The nanobody covers a patch of its target, the UPF0102 protein DCZ84_01225 from the Parcubacteria group, made up of one face of a helix, the edge of a neighbouring sheet, the loop between them and the C-terminal tail. The structures and all effects on binding described here are computed, presumably reasonable guesses rather than measurements.

Target sequence: MSDTKKQKIGALGEEHVATELIRRGHKIVDRNYCKPWGELDIVSMHENCIHFIEVKTVTRVTSSPHDYEAFENIHPWKRKRLGRIVRTYLLDKRIGDSIDWQIDAVSVTLDPDGGLLAMDFLEDIIL

Starting nanobody: QVQLVESGGGLVQAGDSLRLSCAASGRTFSLYRVGWFRQAPGKERERVASISRGGNKKDYADSVKGRFTISRDNAKRTLYLQMNTLKPEDTAVYYCAAGFAFEDPYWGQGTQVTVSS

The two are predicted to dock like this:
């Protein structure tokens, strides 16, 4: 799969997640926040809490159960990078002390035409 | 980056109350989820209570629900544990801890709580 096709699939998955977050009452406050040491896919605000949302998108002809296993198998160095970029974001944006935060993981499964087959949220995965 | 010092432990009788305090040093206290843990003789350290940086998410062990209350004051860099209706089973060394995401937590030195029947 070419890099351009992977980029298009990932962007489509993120758009599906952003749409669902808005339907759930979230306000999208940032997209694709990036620093040399890490990145955040979607940052939203909901009920006075910042959500750092990590999106994984796969394309399948047949449904799979879900991608929760991928999050439970997050490599230690990826966990360290995620913690570092979250800390960067809170300080960079001067997020107030009264505002809580959490990390959510979202698995998106698309059909070959880009249609949404499944979307699974694993909320508040702070280990 | 954070140093934690507990106080308020002591010897009390069953049914009494105690309030533990944890003083934090460092300008970044308000970034951390903080909590109380305890370790009784011969047992593993267990979580007693935790509170999010903003104070909106609180968790308690089943054994202390309804009796203990966790709170924090970010301006004073202090974490509290109000312990009511103490039981002999609550006897332990109580530790303050501060954690951020997937990082190893910072720990205090602990304060002894002894509840006599």
């Amino acid at each position: 799969m070419s890099d351009t096709k992977k980029q298009k699939i990932g962007a489509l998955g993120e758009e599906h997640v952003a749409t669902e977050l808005i339907r759930r009452g979230h306000k999208i406050v940032d997209r694709n926040y990036c620093k040399p040491w890490g990145e955040l896919d979607i940052v939203s605000m909901h009920e006075n809490c910042i959500h750092f949302i990590e999106v994984k998108t796969v394309t399948r002809v047949t449904s799979s159960p879900h991608d929760y296993e991928a999050f439970e198998n997050i490599h230690p160095w990826k966990r360290k990078r995620l913690g570092r970029i979250v800390r960067t974001y809170l300080l960079d944006k001067r997020i107030g002390d009264s505002i809580d935060w959490q990390i959510d993981a979202v698995s998106v499964t698309l059909d070959p035409d880009g249609g949404l087959l499944a979307m699974d949220f694993l909320e508040d995965i702070i280990l | 980056q954070v140093q934690l010092v507990e106080s308020g432990g002591g010897l009390v009788q069953a049914g009494d109350s105690l309030r533990l305090s944890c003083a934090a040093s460092g300008r970044t206290f308000s970034l951390y989820r903080v909590g109380w843990f305890r370790q009784a003789p011969g047992k593993e350290r267990e979580r007693v209570a935790s509170i999010s940086r903003g104070g909106n998410k609180k968790d308690y062990a089943d054994s202390v629900k309804g009796r203990f209350t966790i709170s924090r004051d970010n301006a004073k860099r202090t974490l509290y544990l109000q312990m009511n209706t103490l039981k002999p089973e609550d006897t332990a060394v109580y530790y303050c801890a501060a954690g951020f995401a997937f990082e190893d937590p910072y720990w205090g030195q602990g304060t002894q709580v002894t509840v006599s029947s």

Residues are numbered sequentially along each chain, not by an antibody scheme. At the start, the binder's CDR2 hydrogen-bonds around the target's Asp100. In CDR3, Phe100 and Phe102 lie against the target's helix, and Glu103 forms a salt bridge with its Arg87.

Round 1 puts serine in place of Tyr32 and isoleucine in place of Ser52, which is predicted to be very harmful to binding. In the starting design, Tyr32 of CDR1 only grazes the target's Arg87, while Ser52 of CDR2 hydrogen-bonds to its Asp100. Isoleucine cannot make that bond, and serine removes an aromatic ring that may support the loop. The variant has no reliable placement on the target, so neither explanation can be checked.

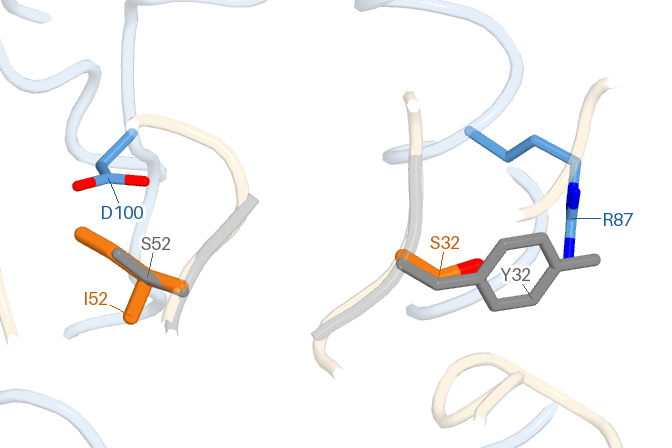
Isoleucine at 52 and serine at 32, overlaid on the earlier pose near Arg87 and Asp100, with old side chains gray, new ones orange and target residues blue. Dashes in these pictures mark polar contacts in a single prediction; the discussion ignores those that don't recur across predictions.

Round 2 tries tryptophan in place of Arg53, glycine in place of Asn56 and leucine in place of Pro105, and predicted binding worsens sharply. Arg53 hydrogen-bonds to the target's backbone at Gly96 and Ile99 and rests on its Trp101, whereas tryptophan only skims this stretch, perhaps too bulky to settle in. Gly56 keeps the backbone bond to the target's Asp100 but gives up asparagine's other bonds. Position 105 makes no lasting contact either way.

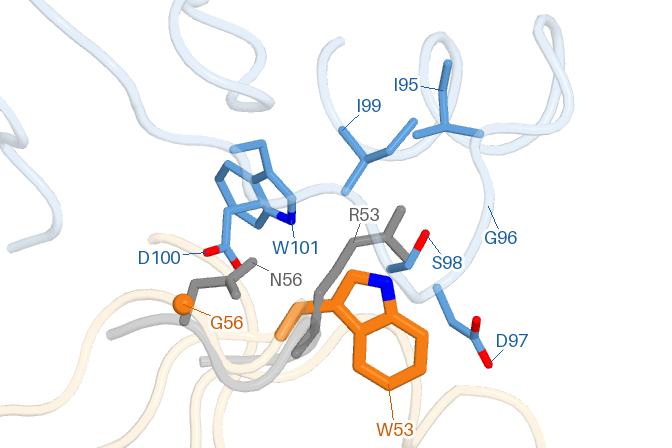
Tryptophan at 53 and glycine at 56 beside the target's stretch from Ile95 to Trp101.

With round 3's tryptophan in place of Ser52, glutamine in place of Arg53 and alanine in place of Gly54, the binder's predicted hold is stronger. Trp52 trades serine's bond to the target's Asp100 for packing against Asp100 and Asp124 and a hydrogen bond to Gln102. Gln53 bonds to the target's backbone at Trp101 instead of Gly96 and Ile99, and Ala54 adds packing on Ser98, Ile99 and Asp100. The binder's Arg33 also gains a salt bridge to the target's Asp124. CDR2 seems to fit more snugly, though no single mutation can take the credit. All three are carried forward.

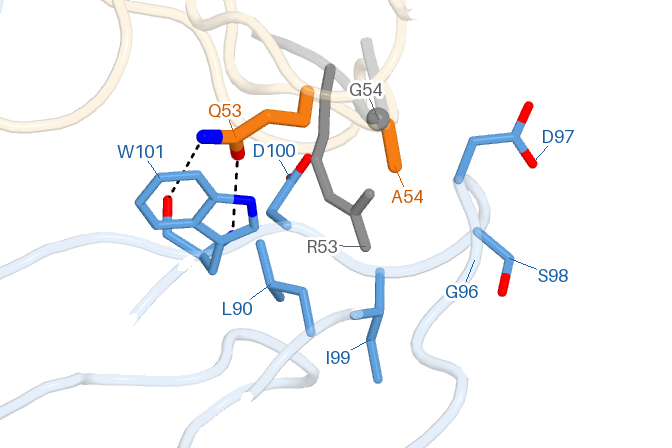
Glutamine at 53 and alanine at 54 with the target's Leu90 and Gly96 through Trp101.

Following round 4's arginine in place of Leu31 and leucine in place of Phe100, the target is expected to be bound about as well as by the best design so far. Phe100 lies against the target's Gly83, Val86, Arg87 and Trp101, while leucine merely brushes Ile126. Arg31, like the leucine it replaces, makes only glancing contacts. The contacts do not explain why losing the ring costs so little, and neither mutation is kept.

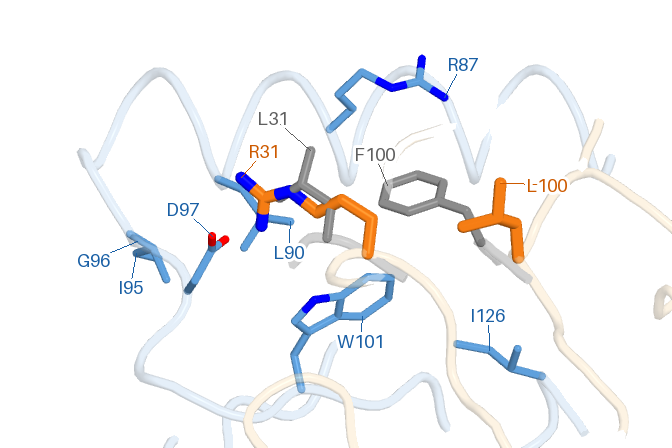
Leucine at 100 and arginine at 31, with target residues including Arg87, Leu90, Trp101 and Ile126.

In round 5, asparagine in place of Arg33, glutamate in place of Gln53 and aspartate in place of Glu103 are predicted to do great harm. No dependable pose emerges, so any reason rests on the old contacts. Asn33 cannot keep the salt bridge to the target's Asp124, Glu53 would bring negative charge near its Asp100, and the shorter Asp103 may not reach its Arg87.

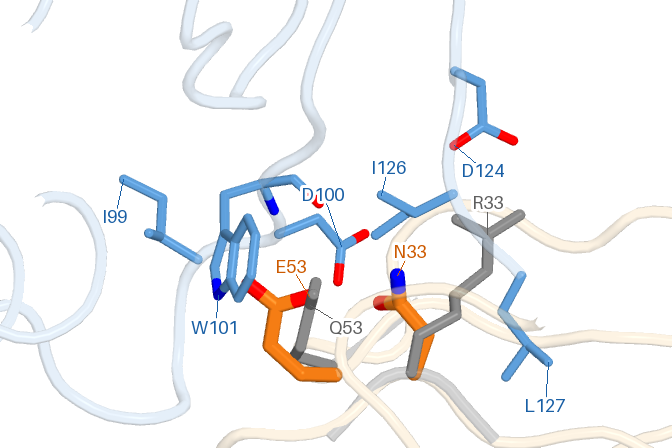
Glutamate at 53 and asparagine at 33, overlaid on the earlier pose near the target's Asp100, Trp101, Asp124 and Leu127.

Round 6 brings methionine in place of Leu31, isoleucine in place of Gln53 and valine in place of Gly99, and the computed verdict is much worse binding. Ile53 packs on the target's Asp97 but cannot make glutamine's bond to the Trp101 backbone. Met31 gains a backbone bond to that tryptophan, and Val99 loses glycine's faint touch on the target's Leu127. The binder shifts, breaking the bond from its Trp52 to the target's Gln102 and bringing its Arg27 near the like-charged Arg87, which may account for the loss.

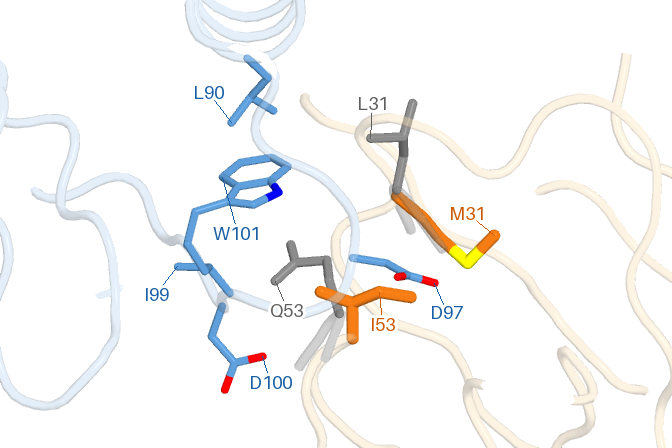
Isoleucine at 53 and methionine at 31 near the target's Leu90, Asp97, Asp100 and Trp101.

In round 7's variant, with alanine in place of Val34, arginine in place of Gln53 and glycine in place of Asn56, the modelled hold is essentially unchanged. Arg53 recovers its bonds to the target's backbone at Gly96 and Ile99, Gly56 keeps the backbone bond to Asp100, and position 34 loses only a marginal contact. Position 53 thus appears to accept either flexible hydrogen-bond donor, and the tolerance of Gly56 here casts suspicion on the tryptophan in round 2. The round 3 design stays.

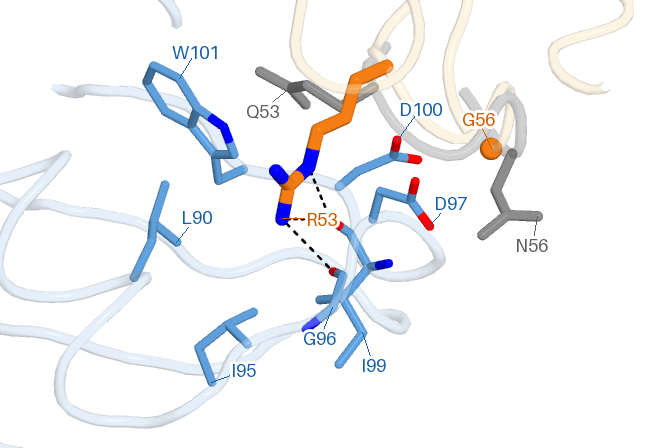
Arginine at 53 and glycine at 56 beside the target's Gly96, Asp97, Ile99, Asp100 and Trp101.

After round 8 puts tyrosine in place of both Arg33 and Glu103, the target is expected to be bound far less well than by the best design so far. The mutations remove the salt bridges to the target's Asp124 and Arg87, and the variant cannot be placed with confidence. As in round 5, both positions change together, so their contributions cannot be separated.

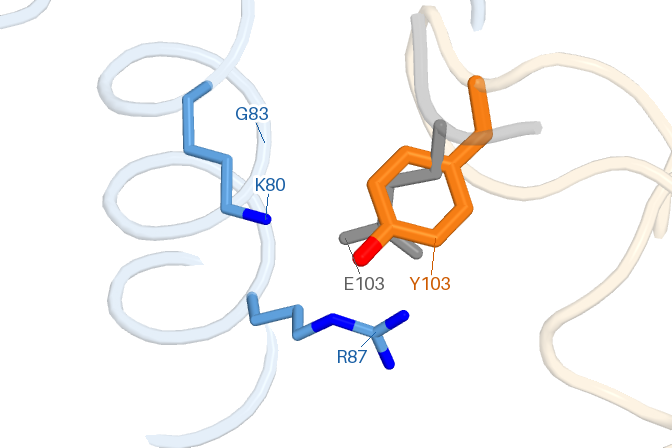
Tyrosine at 103, overlaid on the earlier pose near the target's Lys80, Gly83 and Arg87.

For round 9, serine in place of Gly55 and leucine in place of Phe100 are predicted to be strongly detrimental. Ser55 adds a side-chain bond to the target's Asp100, but Leu100 again leaves the helix, the pose moves, and Trp52 loses its bond to the target's Gln102. Since Leu100 is tolerated in round 4, the CDR2 turn may need glycine's flexibility at 55, or Arg31 may have compensated in that round.

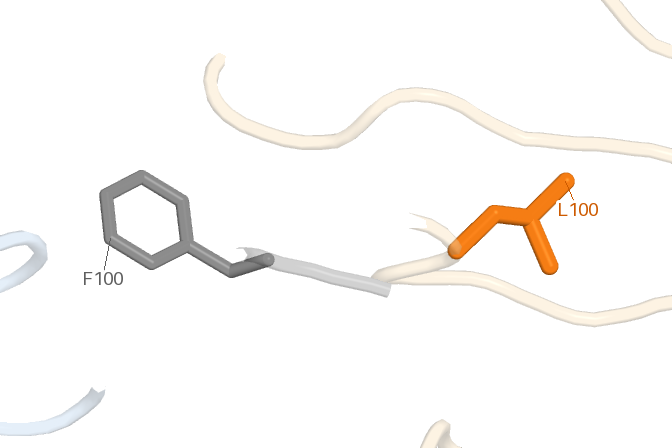
Leucine at 100, with the earlier binder overlaid on the new pose and no target residue near enough to draw.

Round 10 tests phenylalanine in place of Tyr32, aspartate in place of Ala97 and isoleucine in place of Phe102, and predicted binding falls steeply. Phe102 sits among the target's Ile74, Arg79, Leu82, Ile125 and Ile126, between helix and tail. The smaller, branched isoleucine lies on Gly83 and Arg87 instead, in a shifted pose. Neither Phe32 nor Asp97 of the binder holds a contact, although a charge at this normally inward-facing position 97 could disturb the fold.

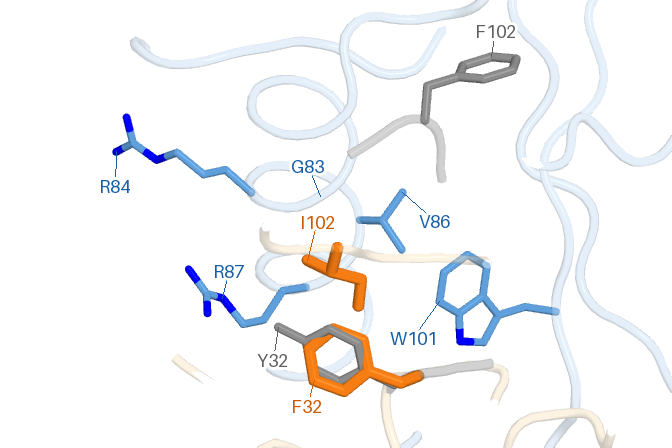
Isoleucine at 102 and phenylalanine at 32, with the earlier binder overlaid on the new pose, near the target's Gly83, Val86, Arg87 and Trp101.

With round 11's tyrosine in place of Asn56 and arginine in place of Gly99, the computed hold is stronger. Tyr56 keeps the backbone bond to the target's Asp100 and adds packing against that residue and Asn48. Arg99 rests on the target's Leu127, which glycine scarcely reaches. Both larger side chains plausibly extend the rim of the interface, and both join the best design so far.

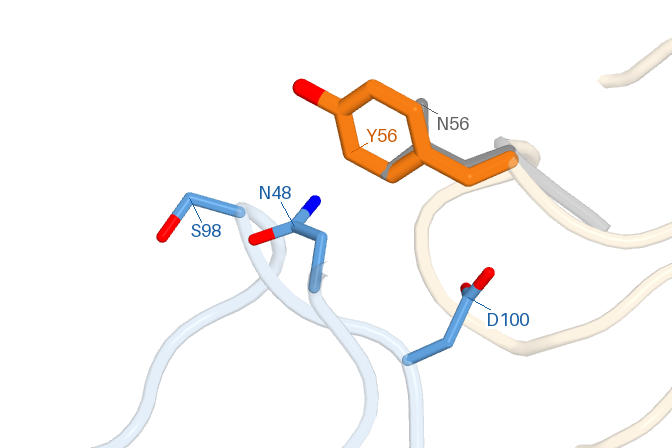
Tyrosine at 56 with the target's Asn48, Ser98 and Asp100.

Following round 12's threonine in place of Lys58 and valine in place of Asp104, the target is predicted to be bound about as well as before. Neither position has a lasting contact before or after, which fits the lack of effect. The round 11 design stays.

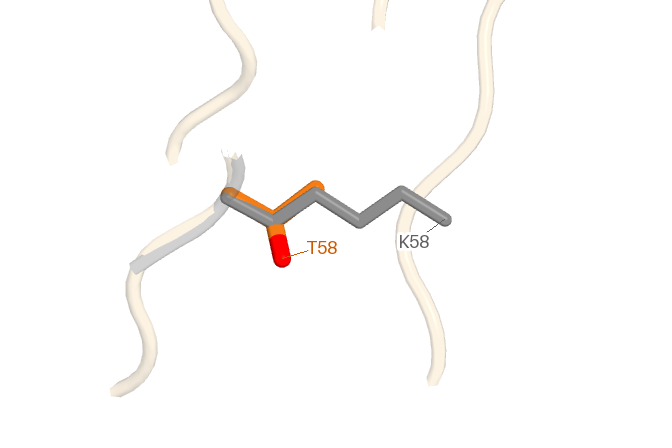
Threonine at 58, with no target residue near enough to draw.

In round 13, methionine in place of Val34, valine in place of Asp104 and leucine in place of Pro105 are predicted to benefit binding. None of these positions steadily touches the target, so the effect is probably indirect, through the shape of CDR3. Phe102 gains a backbone-to-backbone hydrogen bond with the target's Leu127, and Arg99 now packs on its Ile126. Glu103 loses its salt bridge to the target's Arg87, suggesting that this pairing is dispensable. All three mutations are carried forward.

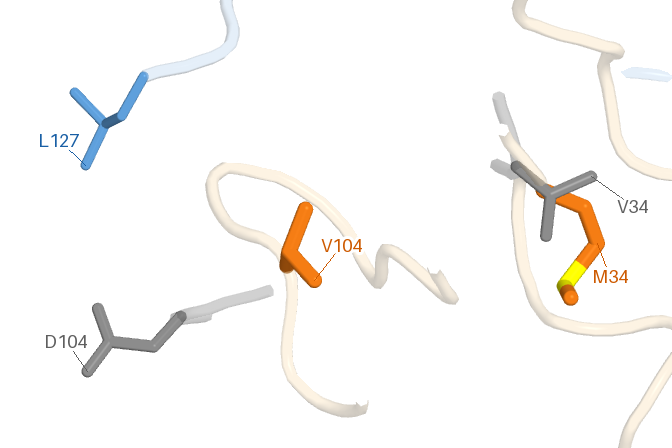
Methionine at 34 and valine at 104, with the target's Leu127.

Round 14 puts tryptophan in place of Gln53, glutamate in place of Phe102 and phenylalanine in place of Glu103, and the predicted verdict is far weaker binding. No trustworthy pose is found. Glu102 would put a charge where the ring meets the target's nonpolar Leu82, Ile103, Ile125 and Leu127, and Trp53 repeats a suspect from round 2. Phe103 replaces a residue that by now hardly meets the target.

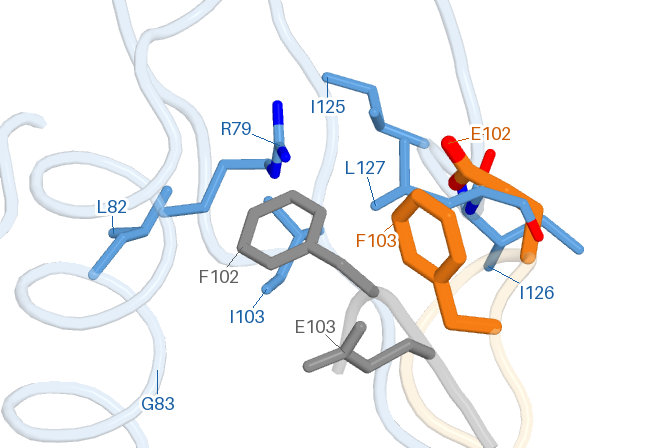
Glutamate at 102 and phenylalanine at 103, overlaid on the earlier pose near the target's Arg79, Leu82, Ile103, Ile125 and Leu127.

In round 15's variant, with glutamine in place of Trp52, leucine in place of Ala101 and tyrosine in place of Phe102, the modelled hold is much weaker. Gln52 preserves tryptophan's contacts with the target's Asp100 and Gln102. Leu101 packs on the target's Gly83, Val86, Trp101 and Ile103, where alanine has only light contacts. Tyr102 keeps the target's Arg79 and Leu82 but loses Ile103, Ile125 and Leu127, including the backbone bond. The added bulk or the hydroxyl may be pushing the ring out of its niche.

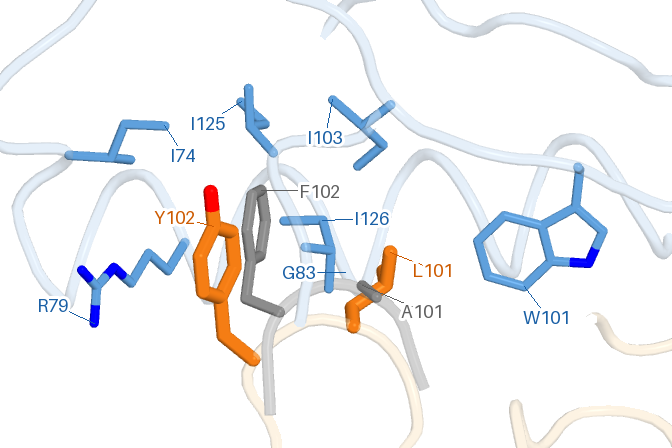
Tyrosine at 102 and leucine at 101 among target residues including Arg79, Gly83, Trp101, Ile103 and Ile125.

The best design overall is that of round 13, which combines the mutations of rounds 3, 11 and 13. It has a confidently modelled interface and is predicted to bind far better than the start.

Final nanobody: QVQLVESGGGLVQAGDSLRLSCAASGRTFSLYRMGWFRQAPGKERERVASIWQAGYKKDYADSVKGRFTISRDNAKRTLYLQMNTLKPEDTAVYYCAARFAFEVLYWGQGTQVTVSS

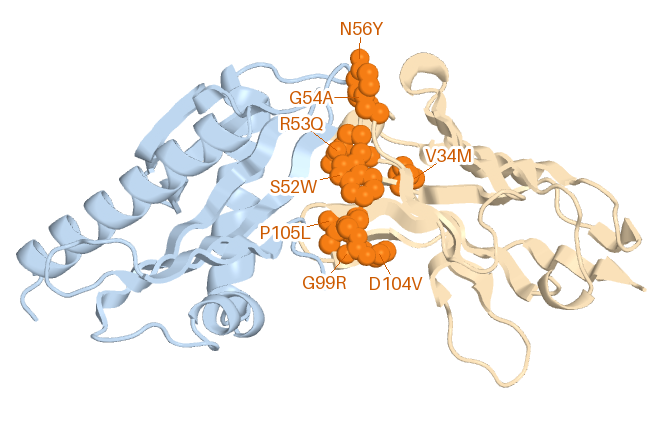
The final complex, with the target pale blue, the binder pale orange and the side chains that differ from the start as orange spheres.

The predictions favor a CDR2 whose backbone wraps the target's Asp100, with tryptophan at 52 bonding to Gln102, glutamine or arginine at 53, alanine at 54, glycine at 55 and tyrosine at 56. They also favor arginine at 33 opposite the target's Asp124, arginine at 99 against its tail, and phenylalanine at 102 in the nonpolar niche between helix and tail, next to a small residue at 101. Phenylalanine at 100 covers the helix, though the evidence that it is needed is mixed, and Met34, Val104 and Leu105 seem to help indirectly as a set. Variants fare poorly when they carry a bulky nonpolar or acidic residue at 53, or replace Tyr32, Arg33 or Phe102. These are the changes to avoid, with the caution that each is tested only alongside other mutations.